# Fitting an antibody to a basic surface of CadC

A surface rich in lysine and arginine poses an awkward chemical problem: its charged tips are comfortable in water, while the hydrocarbon stems beneath them favor burial. The cadmium resistance transcriptional regulator CadC of *Listeria monocytogenes* presented such a site, spanning a helix and a neighboring hairpin, to an antibody Fv. All structures and binding effects described here were computed, not measured.

Target sequence: MTVDICEITCIDEEKVKRVKTGLETVEVTTISQIFKILSDETRVKIVYALLTENELCVCDLANIVEATVAATSHHLRFLKKQGIANYRKDGKLVYYSLANERVRDRIKLILLNFEGVGV

Starting Fv: VH: EVQLVQSGAEVKKPGESLKISCKGSGYDFDDYNIGWVRQMPGKGLEWMGDIDPFQDKTTYSEKFKVQVTISADKSISTAYLQWSSLKASDTAMYYCARGWDYDGSDYAEVLVYWGQGTLVTVSS VL: DIVMTQTPLSLSVTPGQPASISCRSSQSLLHSNGNTYLHWYLQKPGQSPQLLIYKVSNRASGVPDRFSGSGSGTDFTLKISRVEAEDVGVYYCSQDLKSPQTFGQGTKVEIK

Predicted complex (target, then binder):
């Protein structure tokens, strides 16, 4: 029997196979991306606000998260590039929203799991 | 630094097609609209339209919407202005320009950064 | 479309003297967000236009403080307190409150 390039023998081949098979159904990259996005308190507040109010302009988001407009806009552009947020223009105002229902549902599920937890 | 570099001058005949380009650098290209402005010889400035490269959404001045096509290829940070059939009256200088959100509270279409211009001459 | 009308269309100024350019819009440029979307550009001979003043009175980066803008509603003014040789060119007012963006006819400023 050949050994791995690291020369590590499978101790329990059936457990390894079962886990590897299960991993094929897990969106590992998507999960990792979401937690990277939510690792910043300001971005958590932004995402919560957009879940609550469907869409908000940059100024109102800045007031909600108590940050500068420039810092808030930077976070929104990051969320846009990650596929989490989208926007529409209405004259001189720009309104951000969560990108689609799939993104909305994922964020809602995560935030609901943390509601009422902790002090 | 933000730069907009346009393709070189063009000399064309009526009925020919043309596509001129505007390459943006020094910023994230799909964060800002790119607008096109015409200046006929000895005349003032006319806004033709713009494109949002992120949404791939184009807005045209009514005067120009059937005469030109505005497009972008964000993979190479380039916007385009295109004619399917040039007319002598299309002879002009064409500028691209980028807007800027000056205070972050509104979507400003103030044209802060300008390309060097592309002279298009259409003559028989 | 919002029509922008400049006066005068041509201006000949002795160096060191003040200059004033008027711009009138066919409708108010005030938005409900409190901003007024009136801008000034300068196109020096042989160059691309450059932003001079945005939202009535704000100088763009690198613009000398001899340039000032004022006005409200439909009536706006660009002032140059002391004209210098480098100020020659065509000055345009513009609005982007409503699509399409529109420009005034331009005011050509020359040194006498």

H: and L: mark the binder's heavy and light chains, each numbered sequentially, and unprefixed residues belong to CadC. Each candidate was built on and compared with the best design so far, and its mutations were kept only where stated.

## The hairpin turn

L:H31Y replaced a CDR-L1 histidine that rested against K92. With it, predicted binding improved slightly, and the mutation was kept. Tyrosine touched G91 as well as K92, so its larger ring probably covered more of the turn.

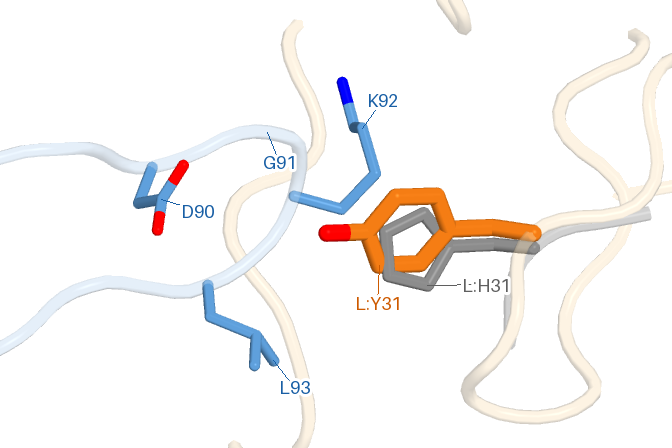
L:H31Y is shown with the old side chain gray, the new one orange, and target residues D90, G91, K92 and L93 blue. Dashes in these pictures mark polar contacts in a single prediction; the text goes by what most predictions agree on, which may be fewer bonds.

## The strand edge and adjoining helix

H:Q55R changed a CDR-H2 glutamine that lay against Y87 and hydrogen-bonded to N86 and the Y87 backbone. The computed call was worse. Arginine kept the packing but lost those bonds, and its long reach brought positive charge near K89, a plausible further cost.

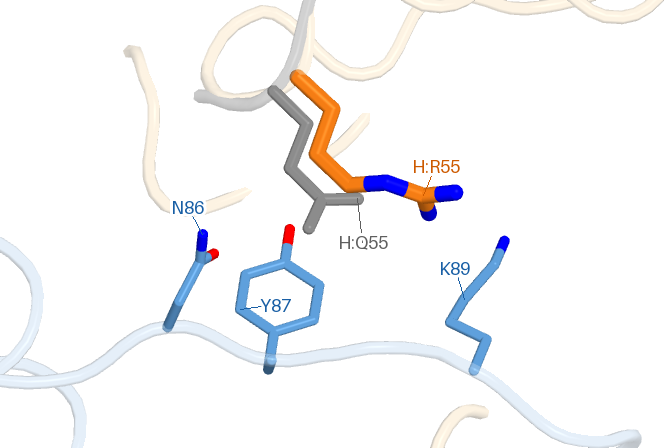
H:Q55R is shown with N86, Y87 and K89.

H:D31Y removed a CDR-H1 aspartate that touched R77 and formed salt bridges with K80 and K81. The change greatly decreased predicted affinity. The binder could no longer be placed reliably, suggesting that charge pairing here helped anchor it to the helix.

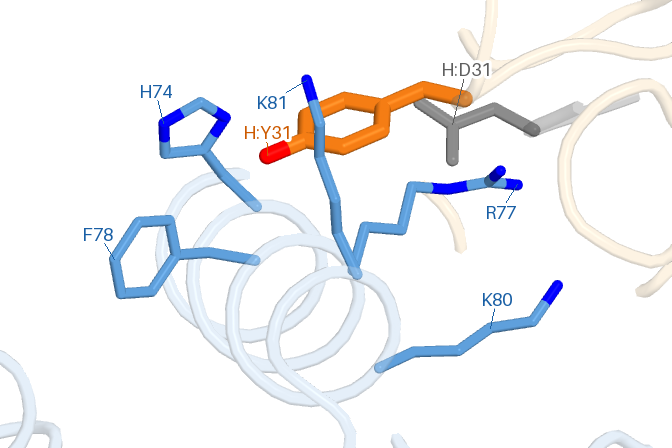
H:D31Y is shown with R77, K80 and K81.

H:F54W enlarged a CDR-H2 ring lying against K80 and Y87. The modelled interaction became neither stronger nor weaker. Tryptophan also reached K81, but H:D28 stopped packing there and H:Y107 lost a hydrogen bond to K92, so gains and losses may have cancelled.

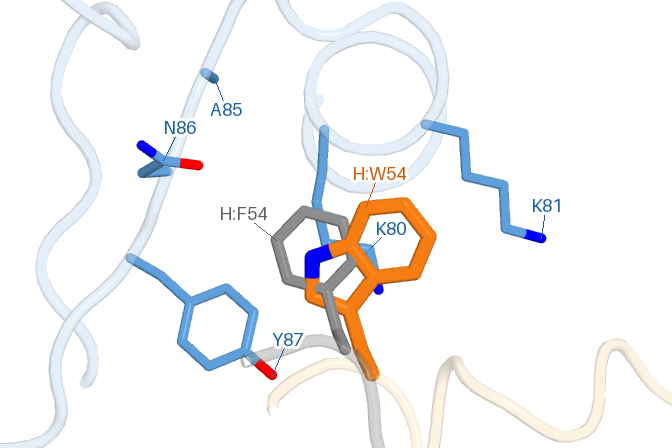
H:F54W is shown with K80, K81 and Y87.

## Heavy-chain loops along the hairpin

H:Q55F+H:Y102V+H:Y107E altered the strand-bonding glutamine and two CDR-H3 tyrosines. H:Y102 had no persistent contact, whereas H:Y107 lay against K89, K92 and V94 and bonded to K92 through its backbone. The prediction was strongly unfavorable. No dependable pose emerged, and the damage could not be assigned to one mutation.

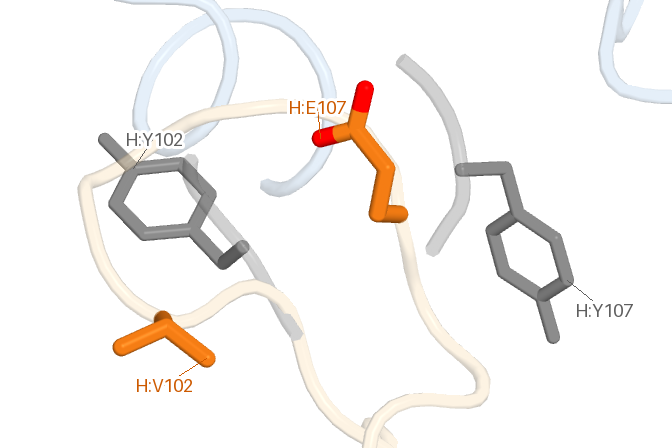
H:Y107E and H:Y102V are shown with the old binder overlaid on the new pose and no target residue close enough to draw.

H:Y107D changed only the tyrosine that covered K89, K92 and V94. What followed was far looser predicted binding, with no trustworthy placement. An acid might seem suited to nearby lysines, but this position probably needed a ring against their stems and the valine.

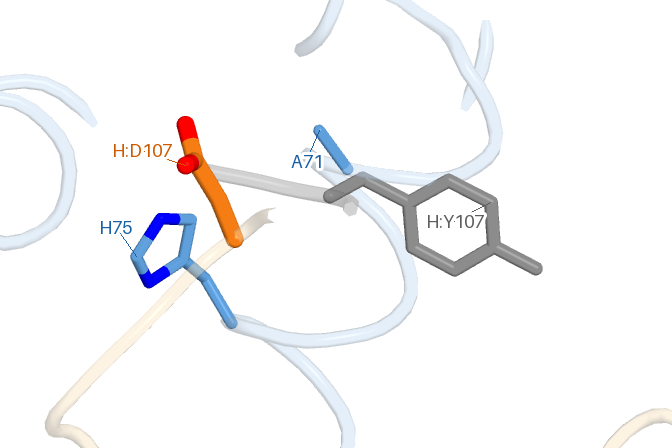
H:Y107D is shown with A71 and H75, the old binder overlaid on the new pose.

H:F54Y added a hydroxyl to the ring beside K80 and Y87. Predicted binding stayed about the same. A new hydrogen bond to the K80 backbone was perhaps offset by lost packing between H:D28 and K81 and between H:Y107 and V94.

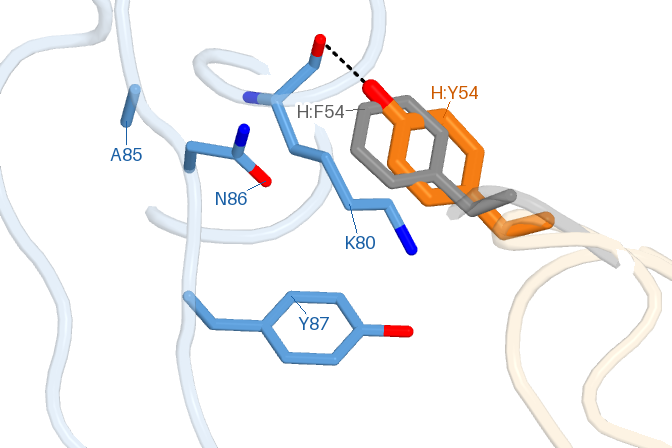
H:F54Y is shown with K80, N86 and Y87.

H:Q55K replaced the glutamine bonded to N86 and Y87. The computed call was no difference. Lysine lost the N86 bond but, unlike arginine, retained the Y87 backbone bond, which suggested that this bond mattered more than the side chain's charge.

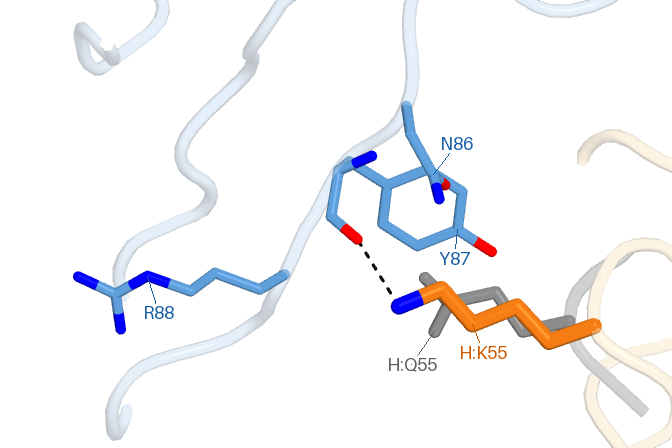
H:Q55K is shown with N86, Y87 and R88.

H:F54Y+L:Y31H+L:Q101R changed the ring beside K80 and Y87, the tyrosine over G91 and K92, and a CDR-L3 glutamine without a regular partner. Together they decreased predicted affinity. H:Y54 bonded to N86 and the K80 backbone, but L:H31 did not reach G91, and H:Y107 lost its K89 packing and backbone pairing with K92. A poorer grip on the hairpin was the likely cost, though no single mutation could be blamed.

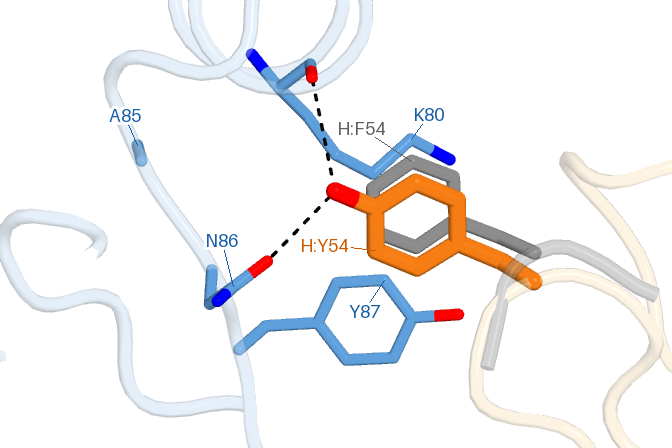
H:F54Y from this combination is shown with K80, N86 and Y87.

## CDR-H3 and the interface margins

H:S105G removed a CDR-H3 side chain that only grazed C59, V69 and L93. Relative to the best design so far, the modelled interaction became stronger, and the mutation was kept. Glycine merely brushed V58, C59 and V69, so contacts did not explain the gain. Its backbone freedom may have relaxed the loop.

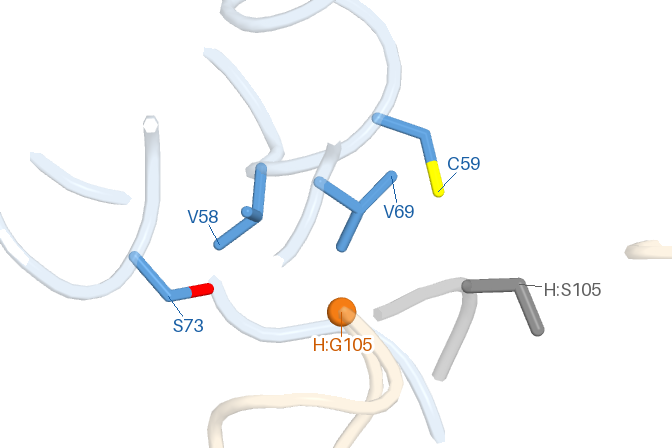
H:S105G is shown with V58, C59, V69 and S73.

H:Q55K was tried on this new background, where glutamine touched Y87 and bonded to its backbone. The predicted effect was neutral. Lysine preserved these contacts, apparently making it an adequate substitute.

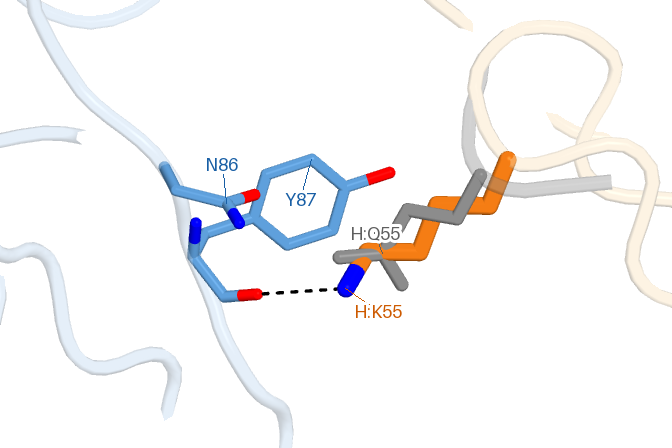
H:Q55K is shown with N86 and Y87.

H:W100I shrank a CDR-H3 tryptophan that had no lasting contact with CadC. The result was looser predicted binding. Isoleucine found no partner either, and contacts gained elsewhere did not explain the decline. The tryptophan may have supported the loop's shape.

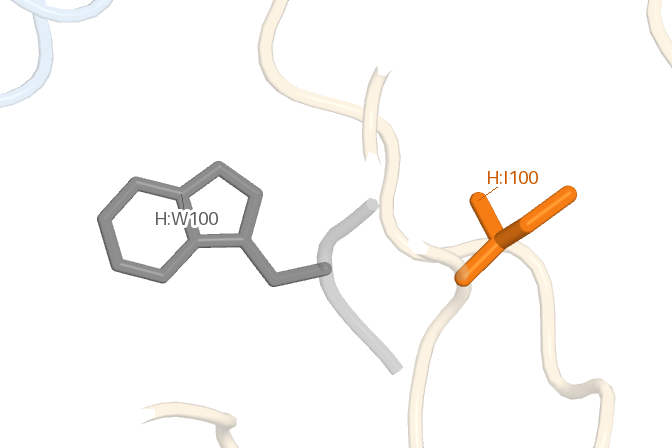
H:W100I is shown with the old binder overlaid on the new pose and no target residue close enough to draw.

H:T58I replaced a CDR-H2 threonine that also lacked a steady target partner. Predicted binding probably weakened. Isoleucine did not engage CadC, and the contacts offered no clear reason for a loss.

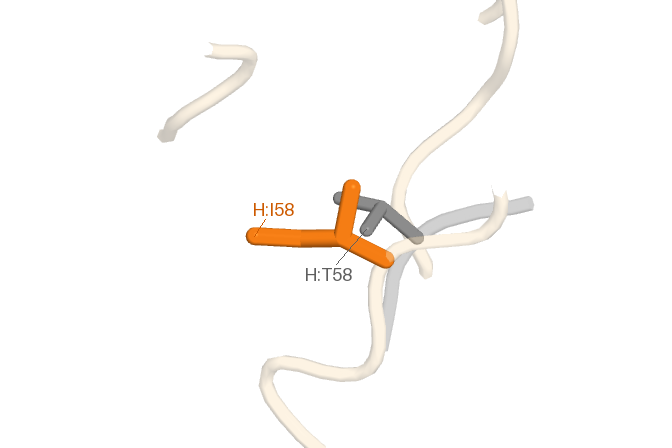
H:T58I is shown with no target residue close enough to draw.

## Between helix and hairpin

H:N33E+H:Q55K+H:D103M changed an unengaged CDR-H1 asparagine, the glutamine at Y87, and a CDR-H3 aspartate paired with R77. The computed call was no difference. H:E33 formed a salt bridge with K89, and H:K55 held Y87. H:M103 touched R77, K80, Y87 and Y96, while its backbone bonded to S73. These gains may only have repaid the aspartate's lost salt bridge.

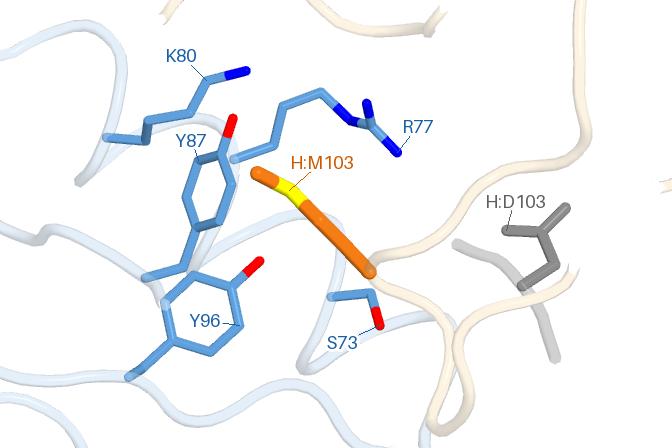
H:D103M is shown with S73, R77, K80, Y87 and Y96, the old binder overlaid on the new pose.

H:N33E+H:Q55K+L:L97V altered the same asparagine and glutamine, along with a CDR-L3 leucine that skimmed K92. The combination did not appreciably alter predicted affinity. Lysine and valine kept their predecessors' contacts. The H:E33 bridge to K89 reappeared, perhaps balanced by losses between H:D28 and K81, H:F54 and Y87, and H:Y107 and K92.

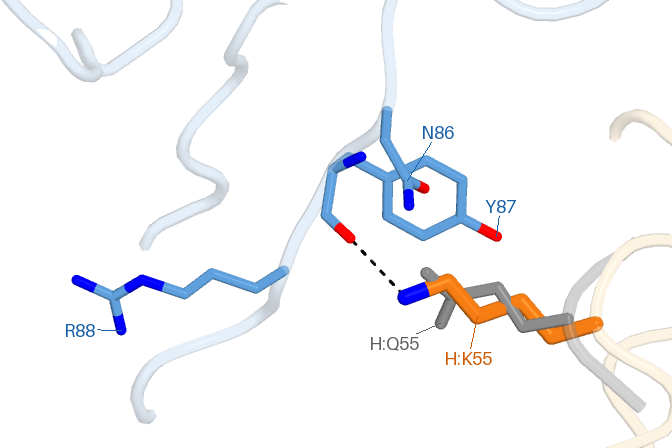
H:Q55K from this combination is shown with N86, Y87 and R88.

H:Y102W enlarged a ring that lightly touched S73 and R77. The modelled interaction was neither stronger nor weaker. Tryptophan settled against Y87, K89 and V94 and hydrogen-bonded to Y96. The contacts did not explain why this fuller fit brought no benefit.

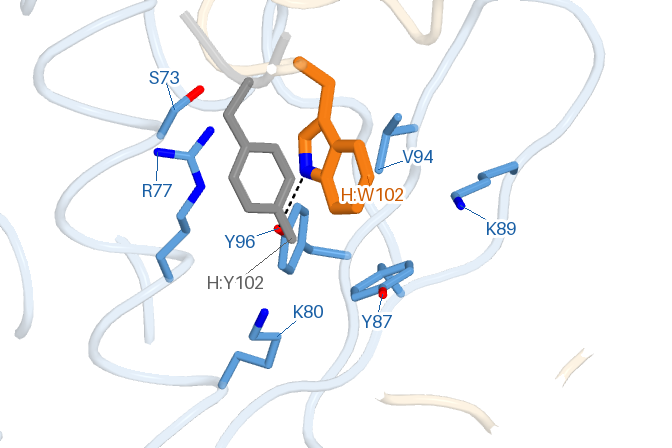
H:Y102W is shown with Y87, K89, V94 and Y96.

H:Q55L+H:G105S+L:Y31H changed the glutamine at Y87, the glycine near V58, C59 and V69, and the tyrosine now covering G91, K92 and L93. The prediction was strongly unfavorable, and no reliable pose remained. Undoing both earlier gains may have compounded the inability of leucine's side chain to bond to the strand.

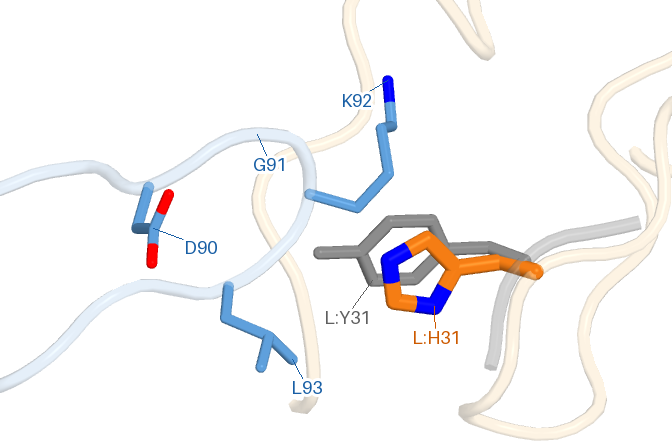
L:Y31H is shown with G91, K92 and L93.

H:W100P put proline in place of the tryptophan that lacked a steady target contact. Predicted binding became looser. Proline did not engage CadC, and H:F54 lost its packing against Y87, although the loop backbone gained bonds to A70 and S73. As with isoleucine, the loop may have missed the large ring's support.

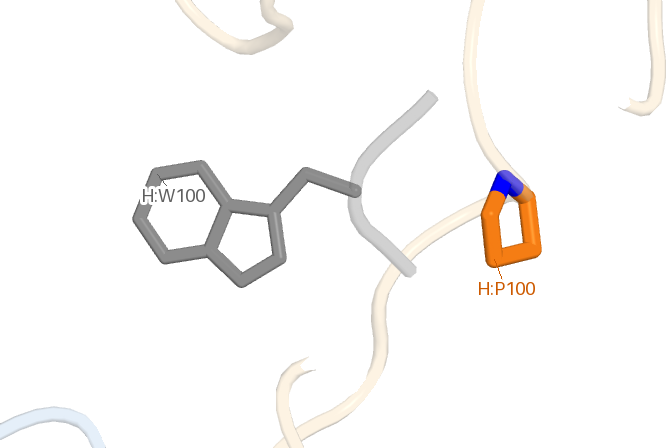
H:W100P is shown with the old binder overlaid on the new pose and no target residue close enough to draw.

H:N33E+H:Y102D+H:D103M replaced the unengaged asparagine, the tyrosine grazing S73 and R77, and the aspartate paired with R77. Predicted binding improved, and all three mutations were kept. H:E33 paired with K89, H:D102 formed salt bridges with R77 and K80, and H:M103 lay along S73, H74 and R77. H:W100 also reached K89. H:N33E+H:D103M had been neutral alongside H:Q55K, so supplying an acid at H:102 plausibly made the difference, but that mutation was never tested alone.

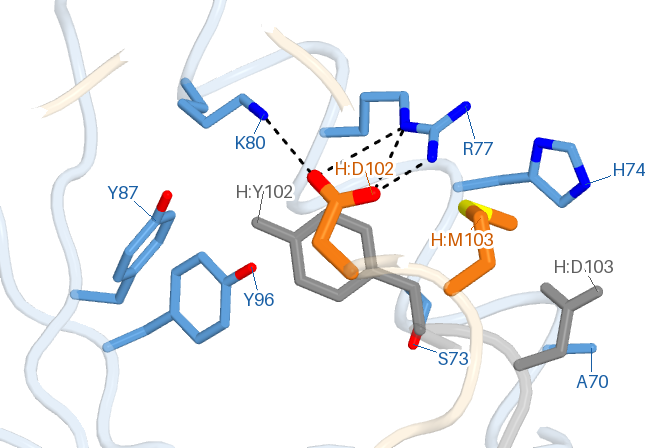
H:Y102D and H:D103M are shown with S73, H74, R77 and K80.

## The whole interface

The best design overall carried L:H31Y+H:S105G+H:N33E+H:Y102D+H:D103M. It was predicted to bind far better than the starting Fv, with moderate confidence in the modelled interface.

Final Fv: VH: EVQLVQSGAEVKKPGESLKISCKGSGYDFDDYEIGWVRQMPGKGLEWMGDIDPFQDKTTYSEKFKVQVTISADKSISTAYLQWSSLKASDTAMYYCARGWDDMGGDYAEVLVYWGQGTLVTVSS VL: DIVMTQTPLSLSVTPGQPASISCRSSQSLLYSNGNTYLHWYLQKPGQSPQLLIYKVSNRASGVPDRFSGSGSGTDFTLKISRVEAEDVGVYYCSQDLKSPQTFGQGTKVEIK

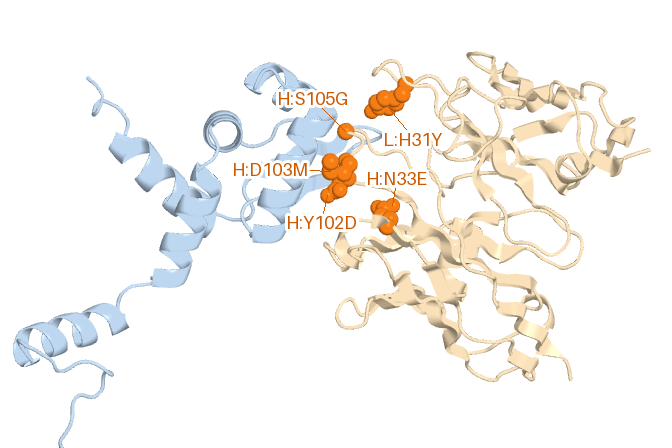
The final complex is shown with CadC pale blue, the binder pale orange, and side chains that differ from the start as orange spheres.

The predictions favored acids placed where they could meet the target's charged tips. H:D28, H:D31, H:D101 and H:D102 faced the helical cluster of R77, K80 and K81, while H:E33 and H:D52 met K89, and H:E109 and L:D96 met K92. They also favored aromatic cover over the hairpin from H:Y107 and L:Y31, with L:Y37 alongside.

At H:54, phenylalanine, tyrosine and tryptophan served about equally, while H:55 suited glutamine or lysine, each able to bond to the Y87 backbone. CDR-H3 fared best with tryptophan at H:100, glycine at H:105 and, in company with the new acids, methionine at H:103.

The predictions argued against trading the H:31 acid for a ring or the H:107 ring for an acid. They also disfavored arginine at H:55 and replacing H:W100, or probably H:T58, even where these residues appeared to make no steady contact with the target.